User: The target is a bacterial cyclophilin-like domain-containing protein: MYRRAFLCLTLLAFGWAGPMQAEPSAAKDTTAMTKIRVILPDATLTATLDNSAAGRSFAALLPMDLTLNDYHGIEKISDLPGKLDTTGAPRAYKPETGDITLYAPWGNLAIFIKPFSSAAGLVRLGTFDGAIAPLQKSGALSARFELAE

The starting design is a 75-residue minibinder: NGEFEAMLAELQKHLDQQKAAKTADVVYEKQEQFMSVSGQFFKKLKAAGGDKEYDDRHFDVIAAFNAFMEEHDSQ

Modelled complex:
């Protein structure tokens, strides 16, 4: 049933070239990794956003000020001031320490300070460039997110 | 807090039905239902002051749900 539904016969008739924007998308892809700063009370960290619809839409929200709250000692979470575009995101993701993610079902930002199990609807936005010890501080943290350029 | 108890029971029911499912369609239908109720629980609990016992119980059922989905998707 679903093997036949993969439409290897007819879906190819529309050609994969249709959705691709040949001109500016190619140029952006060659320079694509967006750097950000995350400014905490005691430290400034840097992170690199993925070149994905979700990463780009997250970057479009910047600059922003968030309060990062503990969630069970595994992640820091916050609401977001806007919706992210999760087009093309995998069905699920297994987070690693330092990952910046969206939990799409609840619409919140989740920054992982420990690894966790794979979660459906979890979308990686990027990851911190180095050590994240300042984020592992217990309690709420004020954070300013801004583009690093 | 009968509403939170009812919602936790609903989450457990969705997880149990998901584990008993014979088809991927039912597994993913129950996943969608679980995630919807879980989001509502999270928002309501936060608004009600974040009672630690309910927060811990909610997290535990989420962990069980994620473990099942990870195992299911690996097969």
């Amino acid at each position: 049933m679903y093997r036949r539904a993969f439409l290897c016969l007819t879906l190819l008739a529309f050609g994969w070239a249709g959705p691709m924007q040949a001109e500016p998308s190619a140029a952006k892809d060659t320079t694509a990794m967006t750097k950000i700063r995350v400014i905490l009370p005691d430290a400034t960290l840097t992170a690199t956003l993925d070149n994905s619809a979700a990463g780009r839409s997250f970057a479009a929200l910047l600059p922003m000020d968030l309060t990062l709250n503990d969630y069970h000692g595994i992640e820091k979470i916050s609401d977001l001031p806007g919706k992210l575009d999760t087009t093309g995101a995998p069905r699920a993701y297994k987070p690693e320490t330092g990952d910046i993610t969206l939990y799409a079902p609840w619409g919140n930002l989740a920054i992982f300070i420990k690894p966790f199990s794979s979660a459906a609807g979890l979308v990686r936005l990027g990851t911190f460039d180095g050590a994240i010890a300042p984020l592992q501080k217990s309690g709420a943290l004020s954070a300013r997110f801004e583009l690093a350029e | 807090n009968g509403e939170f108890e009812a919602m936790l029971a609903e989450l457990q029911k969705h997880l149990d039905q998901q584990k008993a499912a014979k088809t991927a369609d039912v597994v993913y239908e129950k996943q969608e239902q679980f995630m919807s109720v879980s989001g509502q629980f999270f928002k309501k609990l936060k608004a009600a002051g974040g009672d630690k016992e309910y927060d811990d119980r909610h997290f535990d059922v989420i962990a069980a749900f994620n473990a099942f989905m990870e195992e299911h998707d690996s097969q």

What is the site like?

Advisor: The target's strands contribute Y71, I74, I77 and Y103, and its loops contribute H72, D79, R91, P105, W106 and the stretch from F116 to G121. The binder faces this site with helices 2 and 3. Every structure and outcome here is a computed prediction, and none comes from an assay.

User: Is H14Y predicted to let the binder engage the target more strongly?

Advisor: No, less strongly. The binder's H14 sits in helix 1 and makes no steady contact with the target, yet with tyrosine there the complex cannot be modelled with confidence. The contacts don't explain this. The starting design remains the parent sequence, the one each new mutant is built on and compared with.

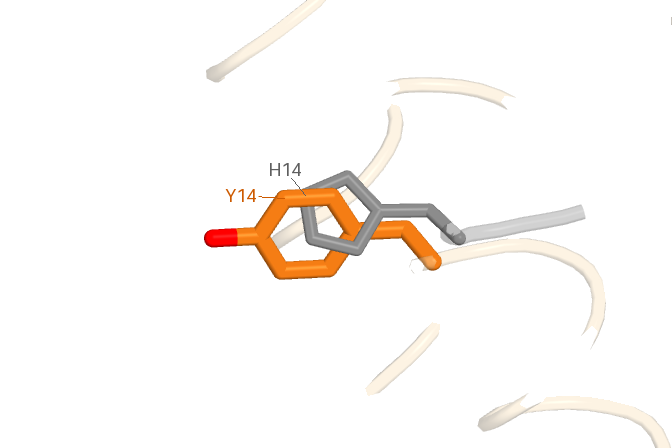
H14Y laid onto the parent's pose, with the old side chain gray, the new one orange, and no target residue (blue in these close-ups) near enough to draw. In every panel, a dashed line is a polar contact in that particular model; only those that persist from model to model count as bonds in the text.

User: How does Y28P rate: helps, hurts, or neutral?

Advisor: It is predicted to hurt. Y28, in binder helix 2, lies against the target's R91, and the mutant finds no reliable placement. Proline removes the aromatic ring and lacks the backbone NH that helps hold a helix together, so either change could be responsible. Y28 stays.

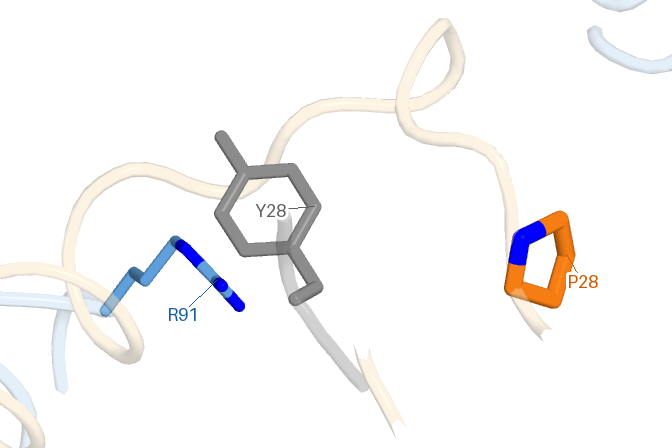
Y28P laid onto the parent's pose, with the target's R91.

User: True or false: the D56F mutant and the parent sequence are expected to bind about equally?

Advisor: False; the mutant is expected to bind worse. D56, in binder helix 3, only grazes the target's H72. With phenylalanine, the binding mode becomes uncertain. A large nonpolar ring may be poorly suited to this edge of the interface, though so faint a contact explains little. D56 is kept.

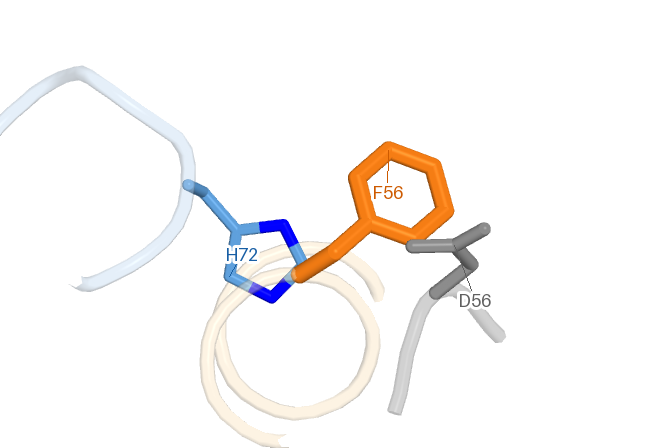
D56F laid onto the parent's pose, with the target's H72.

User: After D55L, how well is the binder predicted to bind?

Advisor: Probably less well than before. The binder's D55, also in helix 3, forms a hydrogen bond with the target's H72. Leucine is similar in size but cannot make that bond, which may be why no dependable pose emerges. The substitution is dropped.

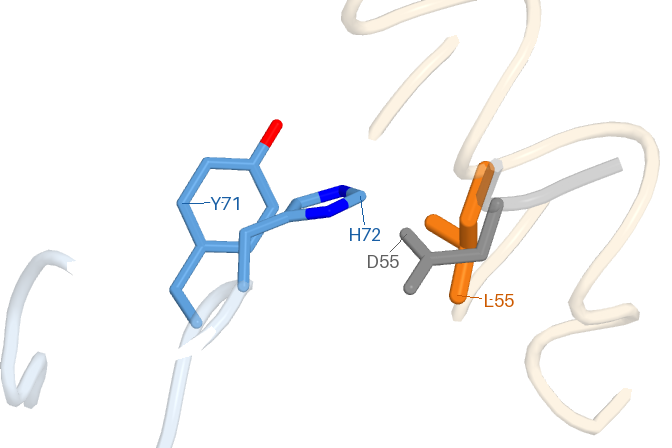
D55L with the target's Y71 and H72.

User: Does the Q31E mutant lose predicted affinity?

Advisor: Yes, it does. Q31, in binder helix 2, hydrogen-bonds to the target's R91. Glutamate might seem a natural partner for arginine, but the mutant has no trustworthy pose. A nearby opposite charge is apparently not enough, and the parent sequence is unchanged.

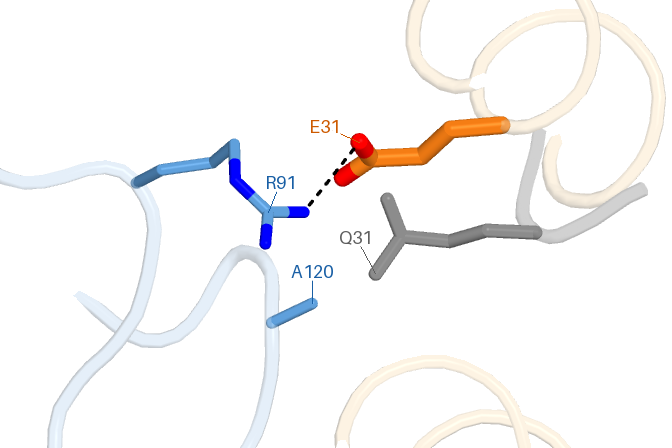
Q31E with the target's R91 and A120.

User: Will A63L strengthen the modelled binding?

Advisor: Yes, it strengthens it. A63, in binder helix 3, has no consistent contact, whereas leucine reaches the target's F116. Covering that ring with a nonpolar side chain plausibly accounts for the gain. Elsewhere, the binder's N66 settles against the target's S118, while its Q31 trades the bond to R91 for contact with A120 and its F42 leaves I77. This mutant becomes the parent sequence.

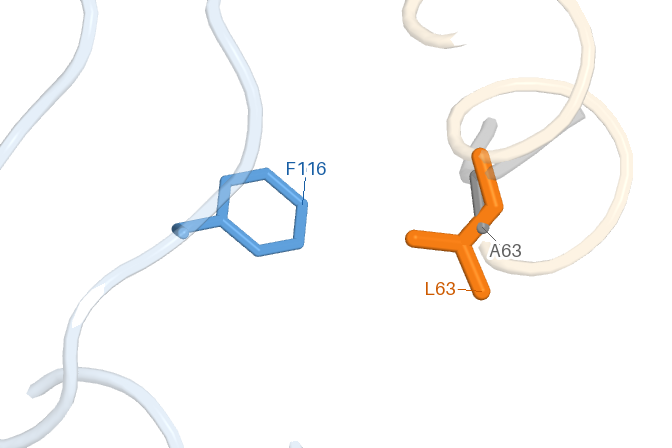
A63L with the target's F116.

User: Is Q31L helpful, harmful, or neutral?

Advisor: Very harmful, by prediction. The binder's Q31 now rests on the target's A120, which might seem to invite a nonpolar residue, but with leucine the binder cannot be placed confidently. Together with Q31E, this suggests that the neutral, polar amide matters here. Q31 stays.

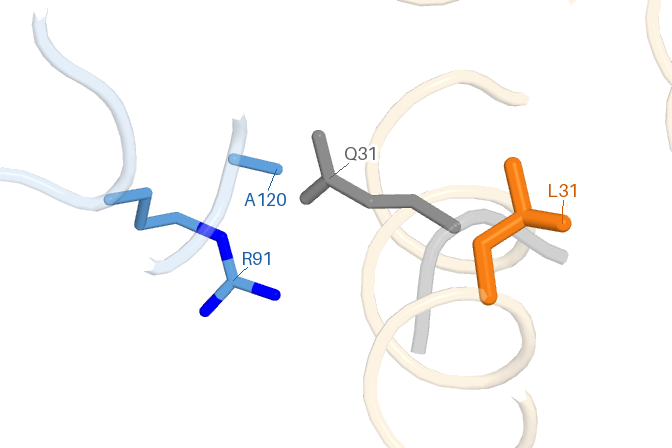
Q31L with the target's R91 and A120.

User: Suppose I claim that D55N leaves predicted binding about the same. True or false?

Advisor: False; the mutant is predicted to bind worse. The binder's hydrogen bond to the target's H72 fades to a glancing touch and the pose shifts. The binder's N66 also loses S118, and its E70 loses a salt bridge with the target's K94. Asparagine keeps aspartate's shape but, like leucine, lacks its charge, so the carboxylate seems to be what H72 needs. D55 is retained.

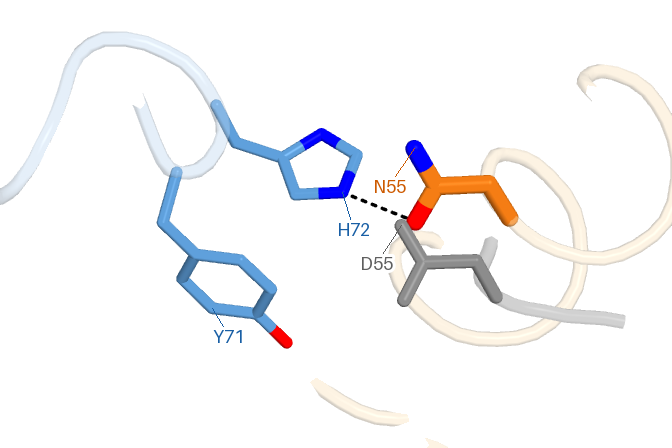
D55N with the target's Y71 and H72.

User: How well should the binder bind after Q31K?

Advisor: Probably less well, according to the prediction. Lysine rests on the target's A120 much as glutamine does. The binder's F42 gains contact with Y71 and I77, but its N66 leaves S118 and its E70 loses the salt bridge to K94. A positive charge near the target's R91 may be unwelcome, though acidic and nonpolar replacements also fare worse. The parent sequence keeps glutamine.

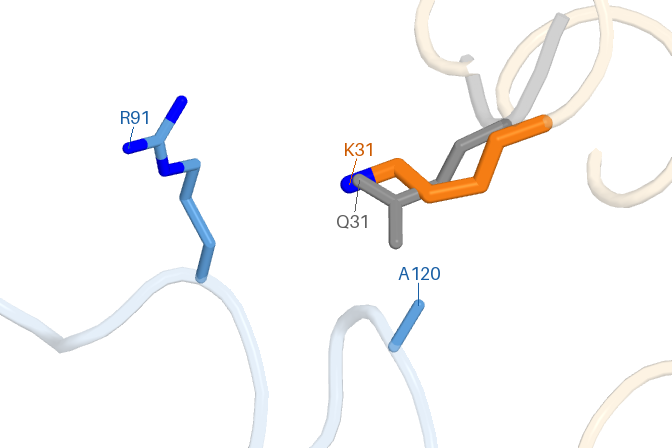
Q31K with the target's R91 and A120.

User: Does M35F cost the binder any predicted affinity?

Advisor: No, it gains a great deal. In binder helix 2, both M35 and F35 lie against the target's P105 and A120, but a rigid, flat ring probably fits that nonpolar patch more snugly than a flexible chain. The binder's F42 regains I77, its N66 hydrogen-bonds to the backbone of A120, and its M69 also meets A120. The Q31 contact with A120 and the E70 salt bridge with K94 are lost. M35F joins A63L in the parent sequence.

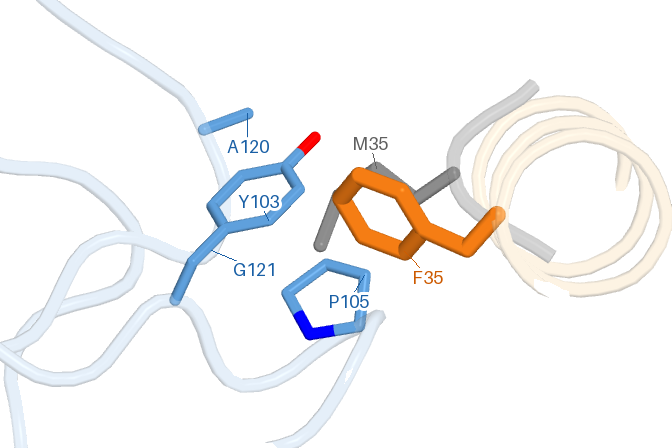
M35F with the target's Y103, P105, A120 and G121.

User: Is the binder expected to hold the target more tightly with G39A?

Advisor: Yes, more tightly. G39, in binder helix 2, just brushes the target's W106, and alanine lightly touches both P105 and W106. So little new contact may not be the whole explanation: alanine also favors a helix more than glycine does, and could steady this part of the binding face. G39A is carried into the parent sequence.

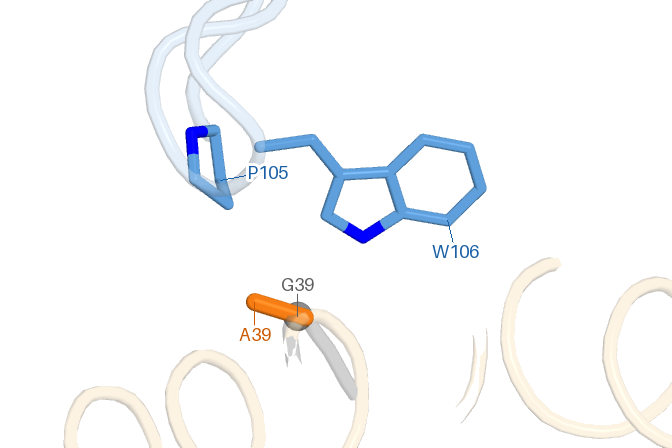
G39A with the target's P105 and W106.

User: What is the verdict on I62S: helps, hurts, or neutral?

Advisor: It hurts badly in the prediction. I62, in binder helix 3, presses against the target's W106, and with serine no convincing pose remains. A small polar side chain presumably cannot supply the nonpolar surface that the broad tryptophan ring needs. I62 stays.

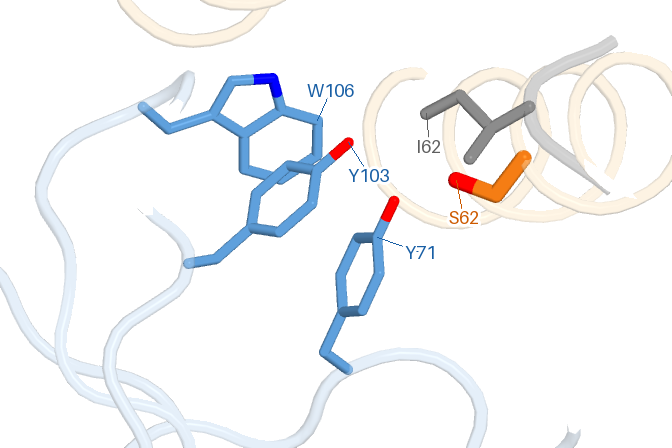
I62S laid onto the parent's pose, with the target's Y71, Y103 and W106.

User: The F35Y mutant binds about as well as the parent sequence: true or false?

Advisor: False; it is predicted to bind far worse. Tyrosine still lies on the target's P105 and A120, and even adds hydrogen bonds to the backbone of A120 and G121. But the binder's S38 loses its hydrogen bond to W106, its F59 loses I74, and its F65 loses A120. Making room for the hydroxyl seems to disturb the surrounding fit by more than the new bonds repay. F35 is kept.

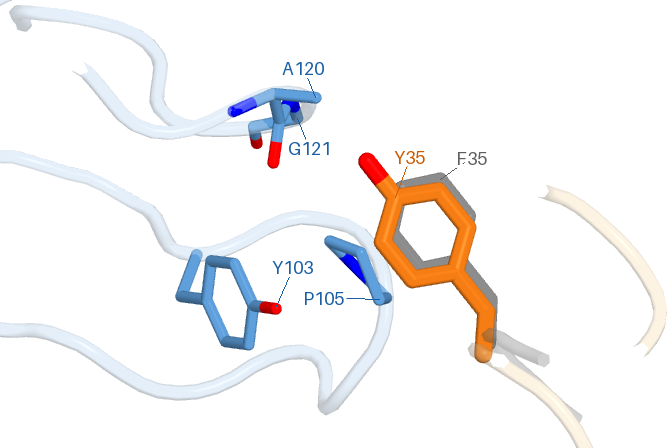
F35Y with the target's Y103, P105, A120 and G121.

User: How does predicted binding look after F65Y?

Advisor: Probably weaker than before. F65, in binder helix 3, sits against the target's A120, while tyrosine hardly reaches it. The polar hydroxyl may draw the ring away from this small nonpolar partner. The substitution is not adopted.

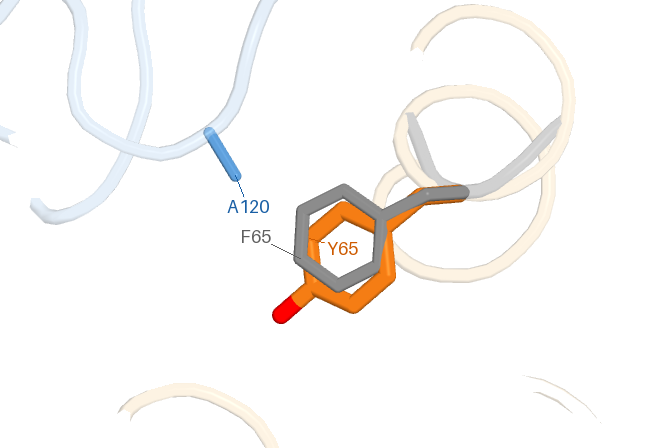
F65Y with the target's A120.

User: Is affinity expected to fall with F59H?

Advisor: Yes, sharply. F59, in binder helix 3, nestles among the target's Y71, H72, I74 and F116. Histidine is also aromatic, but it is smaller and more polar, and probably fills this largely hydrophobic pocket poorly. The mutant's placement is unreliable, and F59 stays.

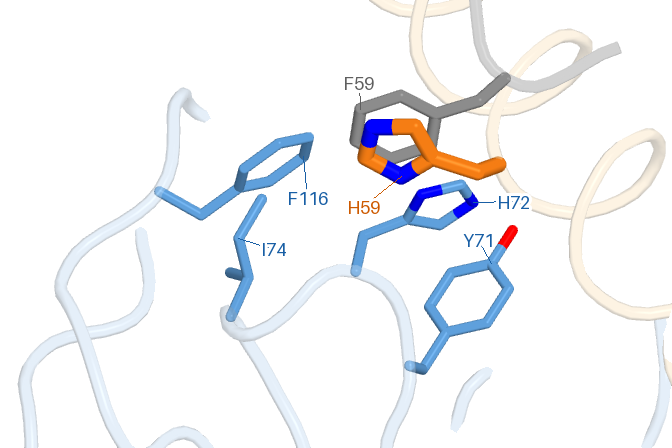
F59H with the target's Y71, H72, I74 and F116.

User: Will L63F give stronger predicted binding?

Advisor: No, much weaker. The binder's L63 fits against the target's F116, and phenylalanine leaves the complex without a credible pose. Since leucine also beats alanine, size seems to matter: alanine falls short, while a rigid ring is probably too bulky. L63 is retained.

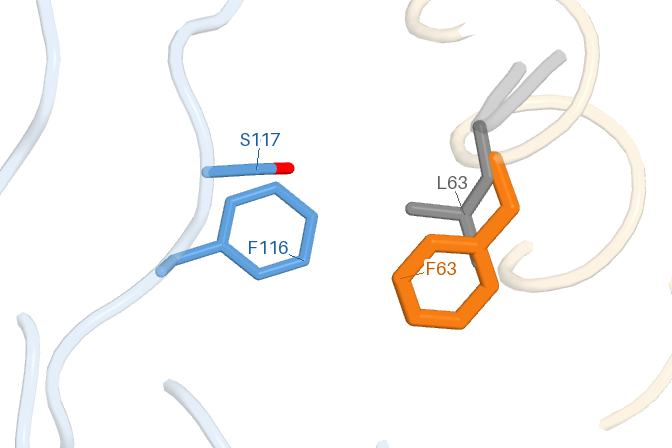
L63F laid onto the parent's pose, with the target's F116 and S117.

User: Which design is best overall?

Advisor: The one carrying M35F, G39A and A63L, which is predicted to bind far better than the starting design and has a confidently modelled interface: NGEFEAMLAELQKHLDQQKAAKTADVVYEKQEQFFSVSAQFFKKLKAAGGDKEYDDRHFDVILAFNAFMEEHDSQ

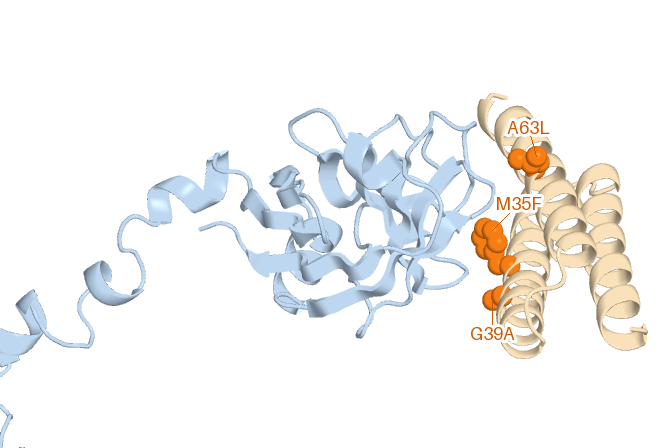
The whole final complex, with the target pale blue, the binder pale orange, and side chains that differ from the start as orange spheres.

User: What does this target want from a binder?

Advisor: The predictions favor a closely fitted nonpolar face. On binder helix 2, that means phenylalanine at 35 against the target's P105 and A120, with alanine at 39 beside W106. On helix 3, it means phenylalanine at 59 among Y71, H72, I74 and F116, isoleucine at 62 on W106, leucine at 63 on F116, and phenylalanine at 65 on A120. The binder's F42, H58 and M69 add to this packing, though no substitution tests them.

Around that face, the predictions favor aspartate at binder position 55 for the target's H72, tyrosine at 28 against R91, and glutamine at 31, although Q31 is tested only before M35F removes its contact. The modelled interface also includes untested polar links, from the binder's S38 to W106, K46 to D79, and N66 to the backbone of A120.

The changes they disfavor are hydroxyls on the rings at 35 and 65, smaller polar residues at 59 and 62, a bulky ring at 63, loss of the charge at 55, and proline at 28. Even the peripheral substitutions H14Y and D56F weaken predicted binding, so a position with little target contact is not necessarily free to change.